# A nanobody on the helical face of ribosomal protein eL18

A helix-borne glutamate, within reach of two binder loops and the framework, was the most distinctive residue of this site. It belonged to the target, large ribosomal subunit protein eL18 from a Micrarchaeota archaeon, and the binder was a 114-residue nanobody. Every structure and binding outcome described here was computed, not measured.

Target sequence: MKKSKFRGPENAELKALVAMLEKTARKSHSGVWATVAEFLQKPARVKKNKAVNLYKLEKIAKDGDTIVVPSVLLGVGELKKKITVAAFKASKSAREKLGKNLISVREMAEKNPEGKKVRIILG

Starting nanobody: QVQLVESGGGLVQVGGSLRLSCVVSGSISFIGLVGWYRQAPGKRREMVADIVSSGSTDYAGSVKGRFTISRDNAKKTSYLQMNNVKPEDTGVYYCRLMQLSSYWGQGTQVTVSS

In silico complex, binder last:
Amino acid sequence: MKKSKFRGPENAELKALVAMLEKTARKSHSGVWATVAEFLQKPARVKKNKAVNLYKLEKIAKDGDTIVVPSVLLGVGELKKKITVAAFKASKSAREKLGKNLISVREMAEKNPEGKKVRIILG
Amino acid sequence: QVQLVESGGGLVQVGGSLRLSCVVSGSISFIGLVGWYRQAPGKRREMVADIVSSGSTDYAGSVKGRFTISRDNAKKTSYLQMNNVKPEDTGVYYCRLMQLSSYWGQGTQVTVSS
């Protein structure tokens, strides 16, 4: 497979995140972070097409869940369940509705390098 | 369900080359972290090499410079190219996927003879 699909400043941040997640997966033997890293390398349209709205999280999550959305988190619907969400990108509405319950993918991987009990959710 | 099938093992002379393949079958959207491990008689199964989706690799010191791991995501296949093999490379070689679950193949025997 050809390497390096990243160019430009925004792609540099994505490239760094992918590298960090792959290092974490190797060091901590984490399939979750290896899988997230693999998804993040897909084209932007794939990530957009797999966007997740809050109503989907409300439907499928349970209180106490830890969830990573490697695509885009959108703010349609309400989320009343007490969960922690990491998103690669989030709409302004999603950020406002989740507040402190939304963290970065980098932060979640740093705090939970083994990926224990982390659920990957896509649209 | 996910299945891993190793192939390419066999008898190889010291200093020779051998290429192992690991084909992933089943309904799978992601491959994850791919690793090759080996187990010699009476010893623990040990990591030989691994490769992440970006193509970045890591190797055990004993094989570095002689073995090359690669992956073809379109074919859902990983390869282990073994060059300049030594008697201590003898053992059963296993591929492993680490994604949401950990999956192992059945193994393929490599025997290095003089």

Residues are numbered sequentially along each chain, without an antibody numbering scheme. The glutamate, target E38, took hydrogen bonds from the backbone of binder I31 and G32 in CDR1 and formed a salt bridge with framework R71. CDR2 faced target E22, R26 and Q41, while CDR3 reached target H29 and I120. Each step made one or more substitutions in the best design so far and was compared with it.

## CDR2 beside target E22 and R26

Given D58F, the first variant was expected to fall far short of the starting design in binding. Binder D58 had rested against target R26, and with phenylalanine no reliable complex emerged. A bulky, uncharged ring was probably a poor substitute for a small acid beside this arginine.

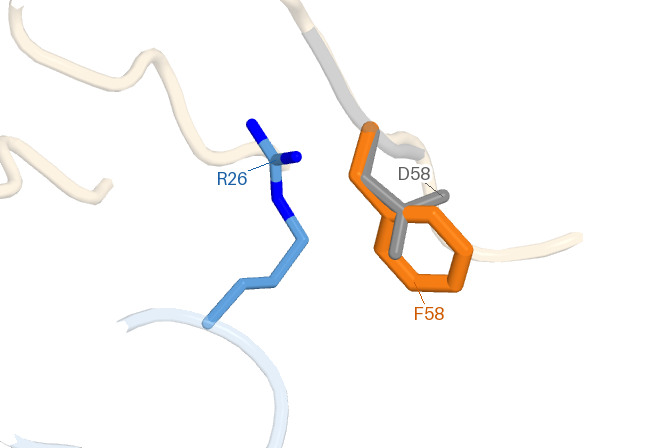
D58F near target R26, overlaid on the earlier design's pose, with the old side chain gray, the new one orange and target residues blue. Only one of the repeated predictions is pictured each time, with dashes for its possible hydrogen bonds; the discussion ignores those that don't recur across predictions.

The binder bearing S54P was predicted to engage the target far less tightly. Binder S54 had hydrogen-bonded to target E22 through both backbone and side chain. Proline has neither an amide hydrogen nor a hydroxyl, which may explain why the variant found no dependable placement.

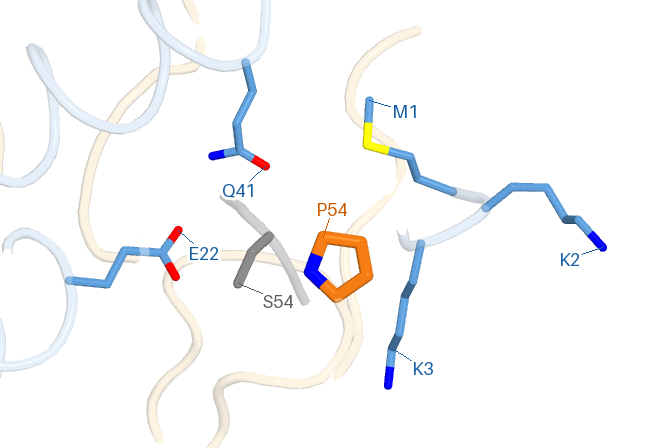
S54P overlaid on the earlier pose, with target residues including E22 and Q41.

The modelled consequence of S56G was greatly weakened binding. Binder S56 had made a backbone hydrogen bond to target R26. Glycine could in principle do the same, so the contacts did not explain the uncertain docking that followed, although added loop flexibility was a possibility.

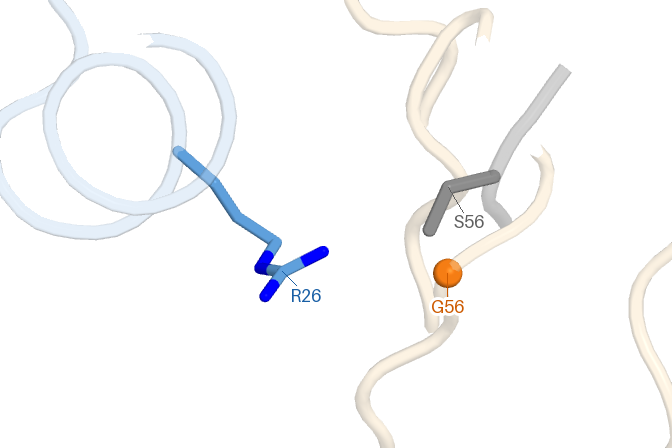
S56G beside target R26.

Given S54Y, binding was expected to drop far below that of the starting design. Tyrosine carries a hydroxyl, but much farther from the backbone than serine does, and it probably could not reproduce the close pairing with target E22. No convincing arrangement was found.

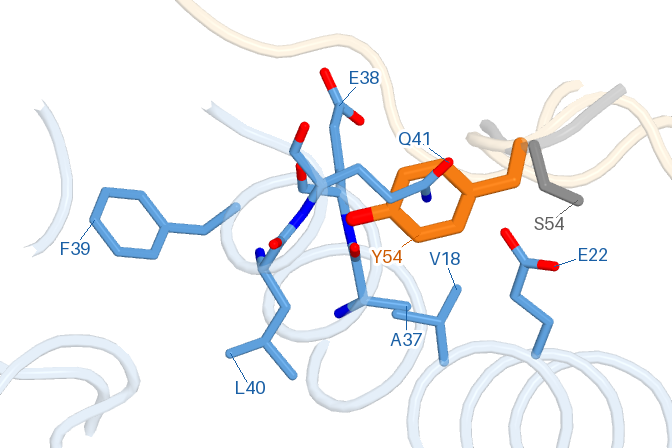
S54Y overlaid on the earlier pose, among target residues including E22, E38 and Q41.

## CDR1 and CDR2 along the helices

The binder bearing S29T, G32L and S53N was computed to hold the target far more loosely, with no settled orientation. Binder S29 had only grazed target E38, G32 had bonded to it through the backbone, and S53 had hydrogen-bonded to target E22 and Q41. The three effects could not be separated.

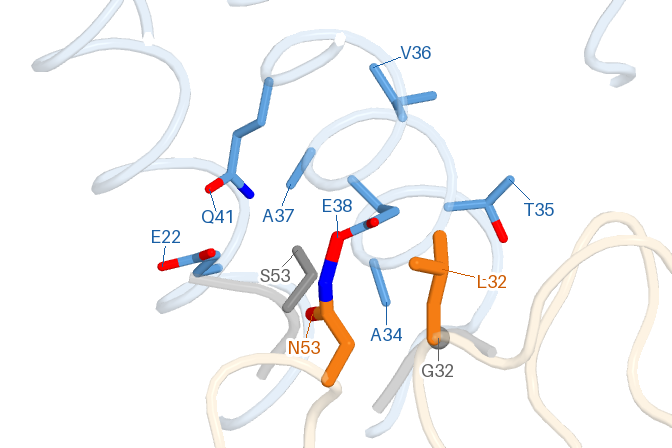
S53N and G32L, with target residues including E22, T35, E38 and Q41.

The predicted consequence of G32V alone was a severe loss of binding, again without a trustworthy complex. The backbone of binder G32 lay close enough to bond with target E38, perhaps leaving no room for a side chain. Such crowding would also have fitted the leucine in the preceding step.

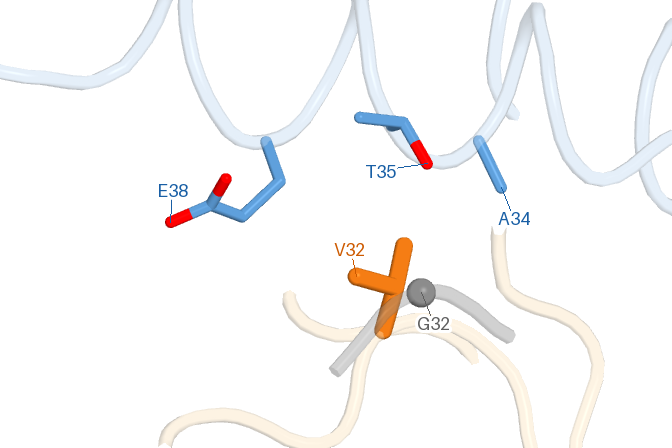
G32V beside target A34, T35 and E38.

Given L33I, S54I and D58Y, the variant was expected to bind far worse and could not be placed with assurance. Binder L33 had lightly brushed target A25, R26 and A34. The other two substitutions removed the hydroxyl facing target E22 and put a ring beside R26, echoing earlier losses, though neither was isolated here.

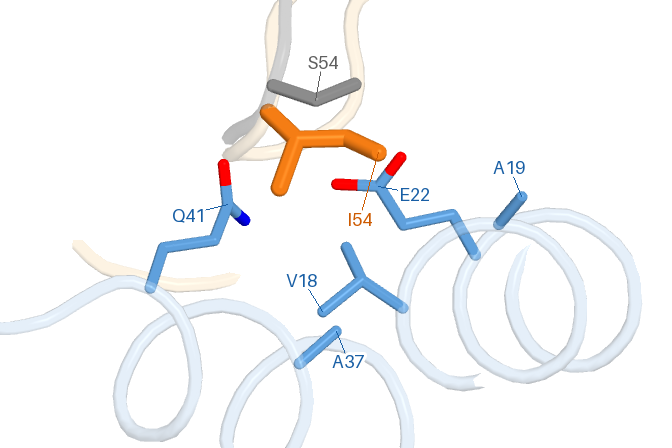
S54I overlaid on the earlier pose, with target residues including V18, E22 and Q41.

The binder bearing S29N, G55N and D58M was predicted to engage much less tightly, and its position was unresolved. Binder S29 had been marginal, and G55 had had no consistent target partner. Losing the acid beside target R26 may have mattered, as may replacing a loop glycine.

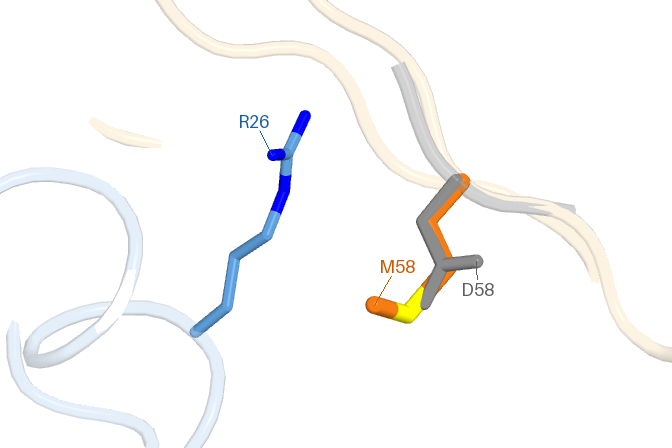
D58M beside target R26.

## Target H29 and the neighbouring polar face

The computed consequence of M98F was sharply weakened binding. Binder M98, in CDR3, had lain against target H29, whereas the phenylalanine variant had no credible docking. A flexible thioether chain may have adapted to the histidine in a way that a rigid ring could not.

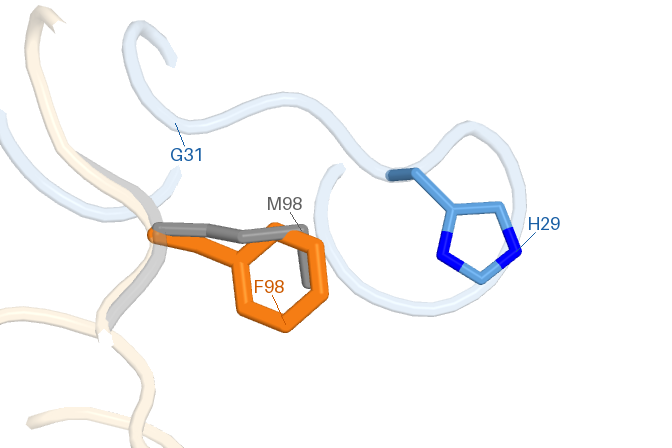
M98F overlaid on the earlier pose, beside target H29 and G31.

Given I31L, S53G and D58S, the variant was expected roughly to equal the starting design, and it was not carried forward. Binder L31 leaned on target E38 without the former backbone bond, G53 gave up the hydrogen bonds to target E22 and Q41, and S58 still met R26. Elsewhere, binder V52 gained contact with target R26 and S56 gained a side-chain hydrogen bond to it, while binder F30 drew away from target T35, E38 and F39. Gains and losses seemingly balanced, and an acid at position 58 was not indispensable in this combination.

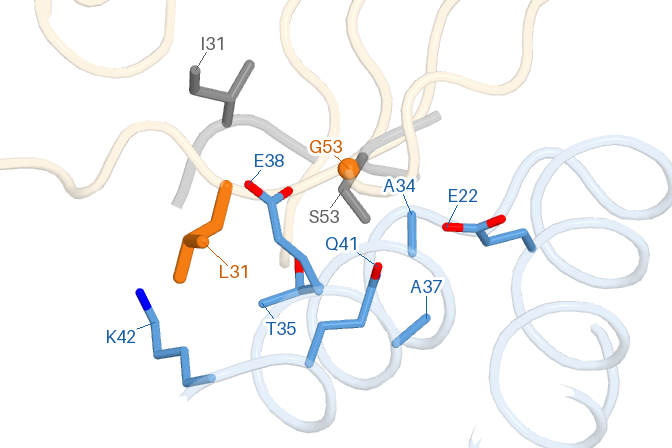
S53G and I31L, with target residues including E22, E38 and Q41.

The binder bearing I31F, D50G and S53T was modelled as binding far less tightly, with no well-defined complex. Binder I31 and S53 had bonded to target E38 and to E22 and Q41, respectively. D50G removed a salt bridge to target R26 and might have loosened the nanobody's own structure, but no single cause was established.

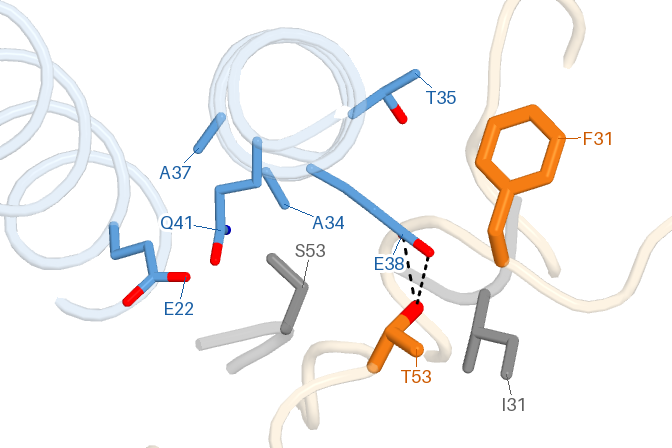
S53T and I31F, with target residues including E22, E38 and Q41.

The predicted consequence of I31V, L33I and D58N was a steep decline in binding. Binder I31 had bonded to target E38, L33 had made glancing contacts and D58 had adjoined target R26. These conservative substitutions left no reliable placement, for reasons the contacts did not reveal.

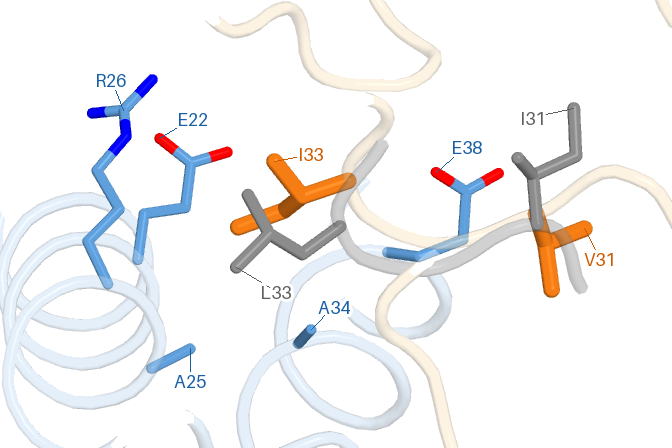
L33I and I31V, with target residues including A25, R26, A34 and E38.

## The CDR1 and CDR3 flanks

Given F30L, the variant was expected to surpass the starting design, and it became the best design so far. Binder F30 had nestled against target T35, E38, F39 and K42, and leucine kept all of these but K42. The smaller hydrophobic side chain perhaps fitted the helix surface more comfortably.

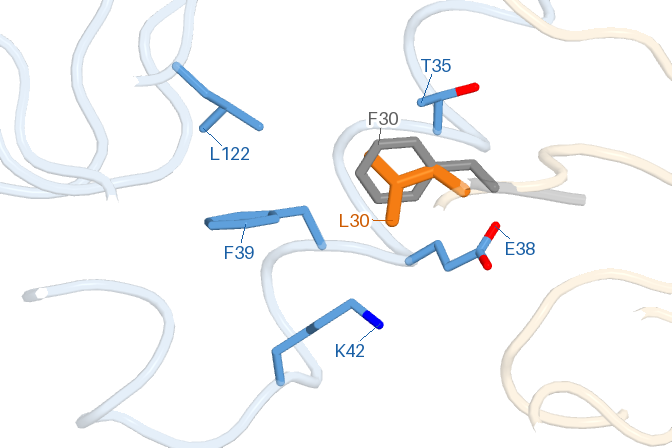
F30L, with target residues including T35, E38, F39 and K42.

The binder bearing M98E was predicted to engage far less tightly than the F30L design, and it docked only uncertainly. Replacing the methionine beside target H29 with a carboxylate probably carried a cost in shedding water. Together with M98F, this suggested a preference for a flexible, nonpolar side chain.

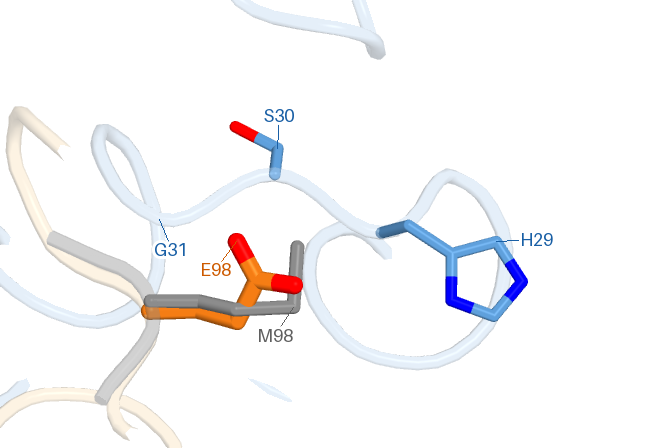
M98E beside target H29, S30 and G31.

The modelled consequence of Q99S was strengthened binding, and the substitution was retained alongside F30L. Binder Q99 had shared a backbone-to-backbone hydrogen bond with target V32, while serine merely skimmed target G31, V32 and T35. The contacts did not account for the gain, though a shorter side chain may have eased crowding.

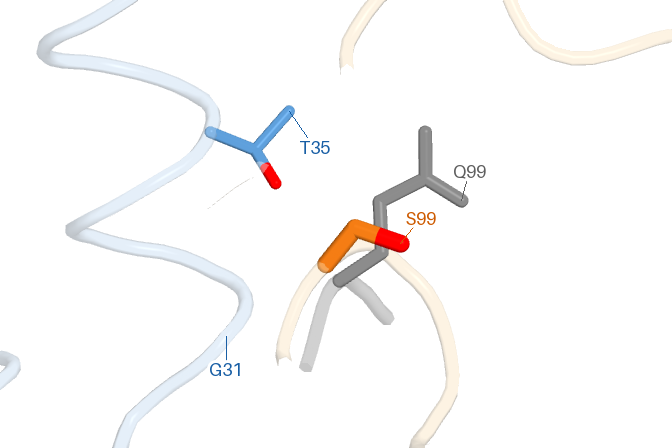
Q99S beside target G31 and T35.

Given I31F, S53N and L100Y, the variant was expected to outperform the best design so far, and all three were kept. Binder F31 preserved the backbone bond to target E38, and Y100 lay on target I120 as leucine had. Binder N53 bonded to target E22 through its backbone, kept a hydrogen bond to Q41 and pressed against E38 and Q41.

Around target R26, binder D58 gained a salt bridge and V52 a contact, while the D50 salt bridge and S56 backbone bond disappeared. Binder L33 also reached target H29. No substitution could be credited alone, but I31F and S53N had both appeared in much poorer variants, so their surroundings apparently mattered.

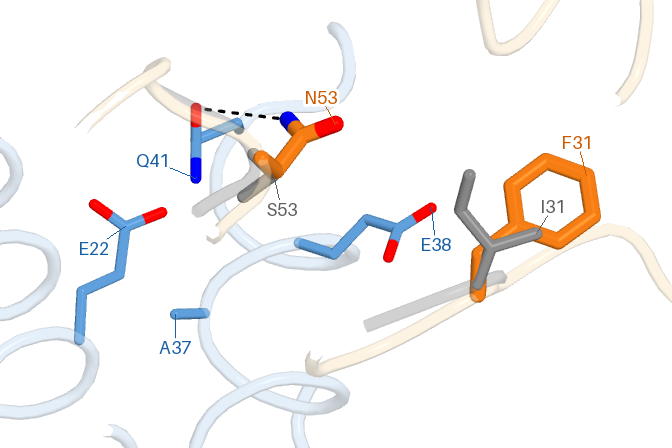
S53N and I31F beside target E22, A37, E38 and Q41.

The binder bearing S29E, F31I and Y100H was predicted to engage less tightly than the best design so far and was set aside. Binder E29 remained at the fringe of target E38, and I31 kept the backbone bond. Binder H100 left target I120 and only brushed T35. That lost hydrophobic contact was a plausible cause, as was repulsion between the two glutamates.

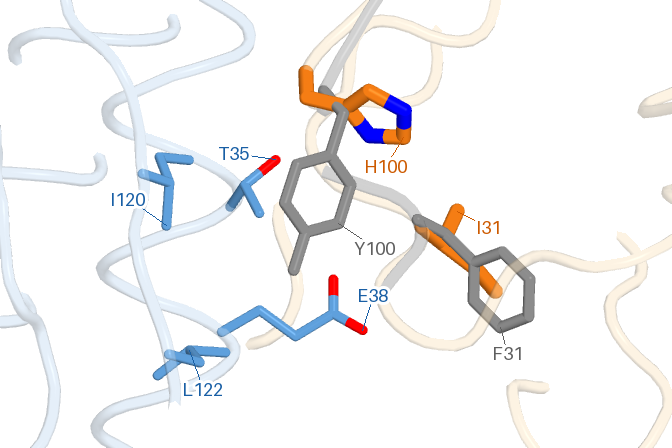
Y100H and F31I, with target T35, E38, I120 and L122.

## The whole interface

The best design overall carried F30L, I31F, S53N, Q99S and L100Y. It was predicted to bind far better than the starting nanobody, through a confidently modelled interface.

Final nanobody: QVQLVESGGGLVQVGGSLRLSCVVSGSISLFGLVGWYRQAPGKRREMVADIVNSGSTDYAGSVKGRFTISRDNAKKTSYLQMNNVKPEDTGVYYCRLMSYSSYWGQGTQVTVSS

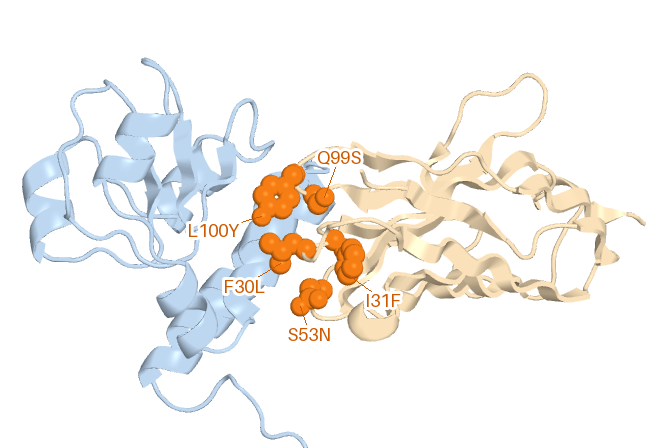
The final complex, with the target pale blue, the binder pale orange and the side chains that differ from the start as orange spheres.

The predictions favored a polar centre with close backbone contact. Target E38 was served by the backbone of binder positions 31 and 32, with glycine at 32, and by binder R71. Target E22 and Q41 suited serine at binder position 54 and, in the final combination, asparagine at 53. Target R26 was paired with a binder aspartate, first D50 and finally D58.

On the flanks, the predictions favored binder leucine at 30 against target T35 and F39, methionine at 98 against H29, a small serine at 99, and leucine or tyrosine at 100 against I120. They argued against added bulk at binder positions 32, 54 and 58, proline at 54, glycine at 56, and phenylalanine or glutamate at 98.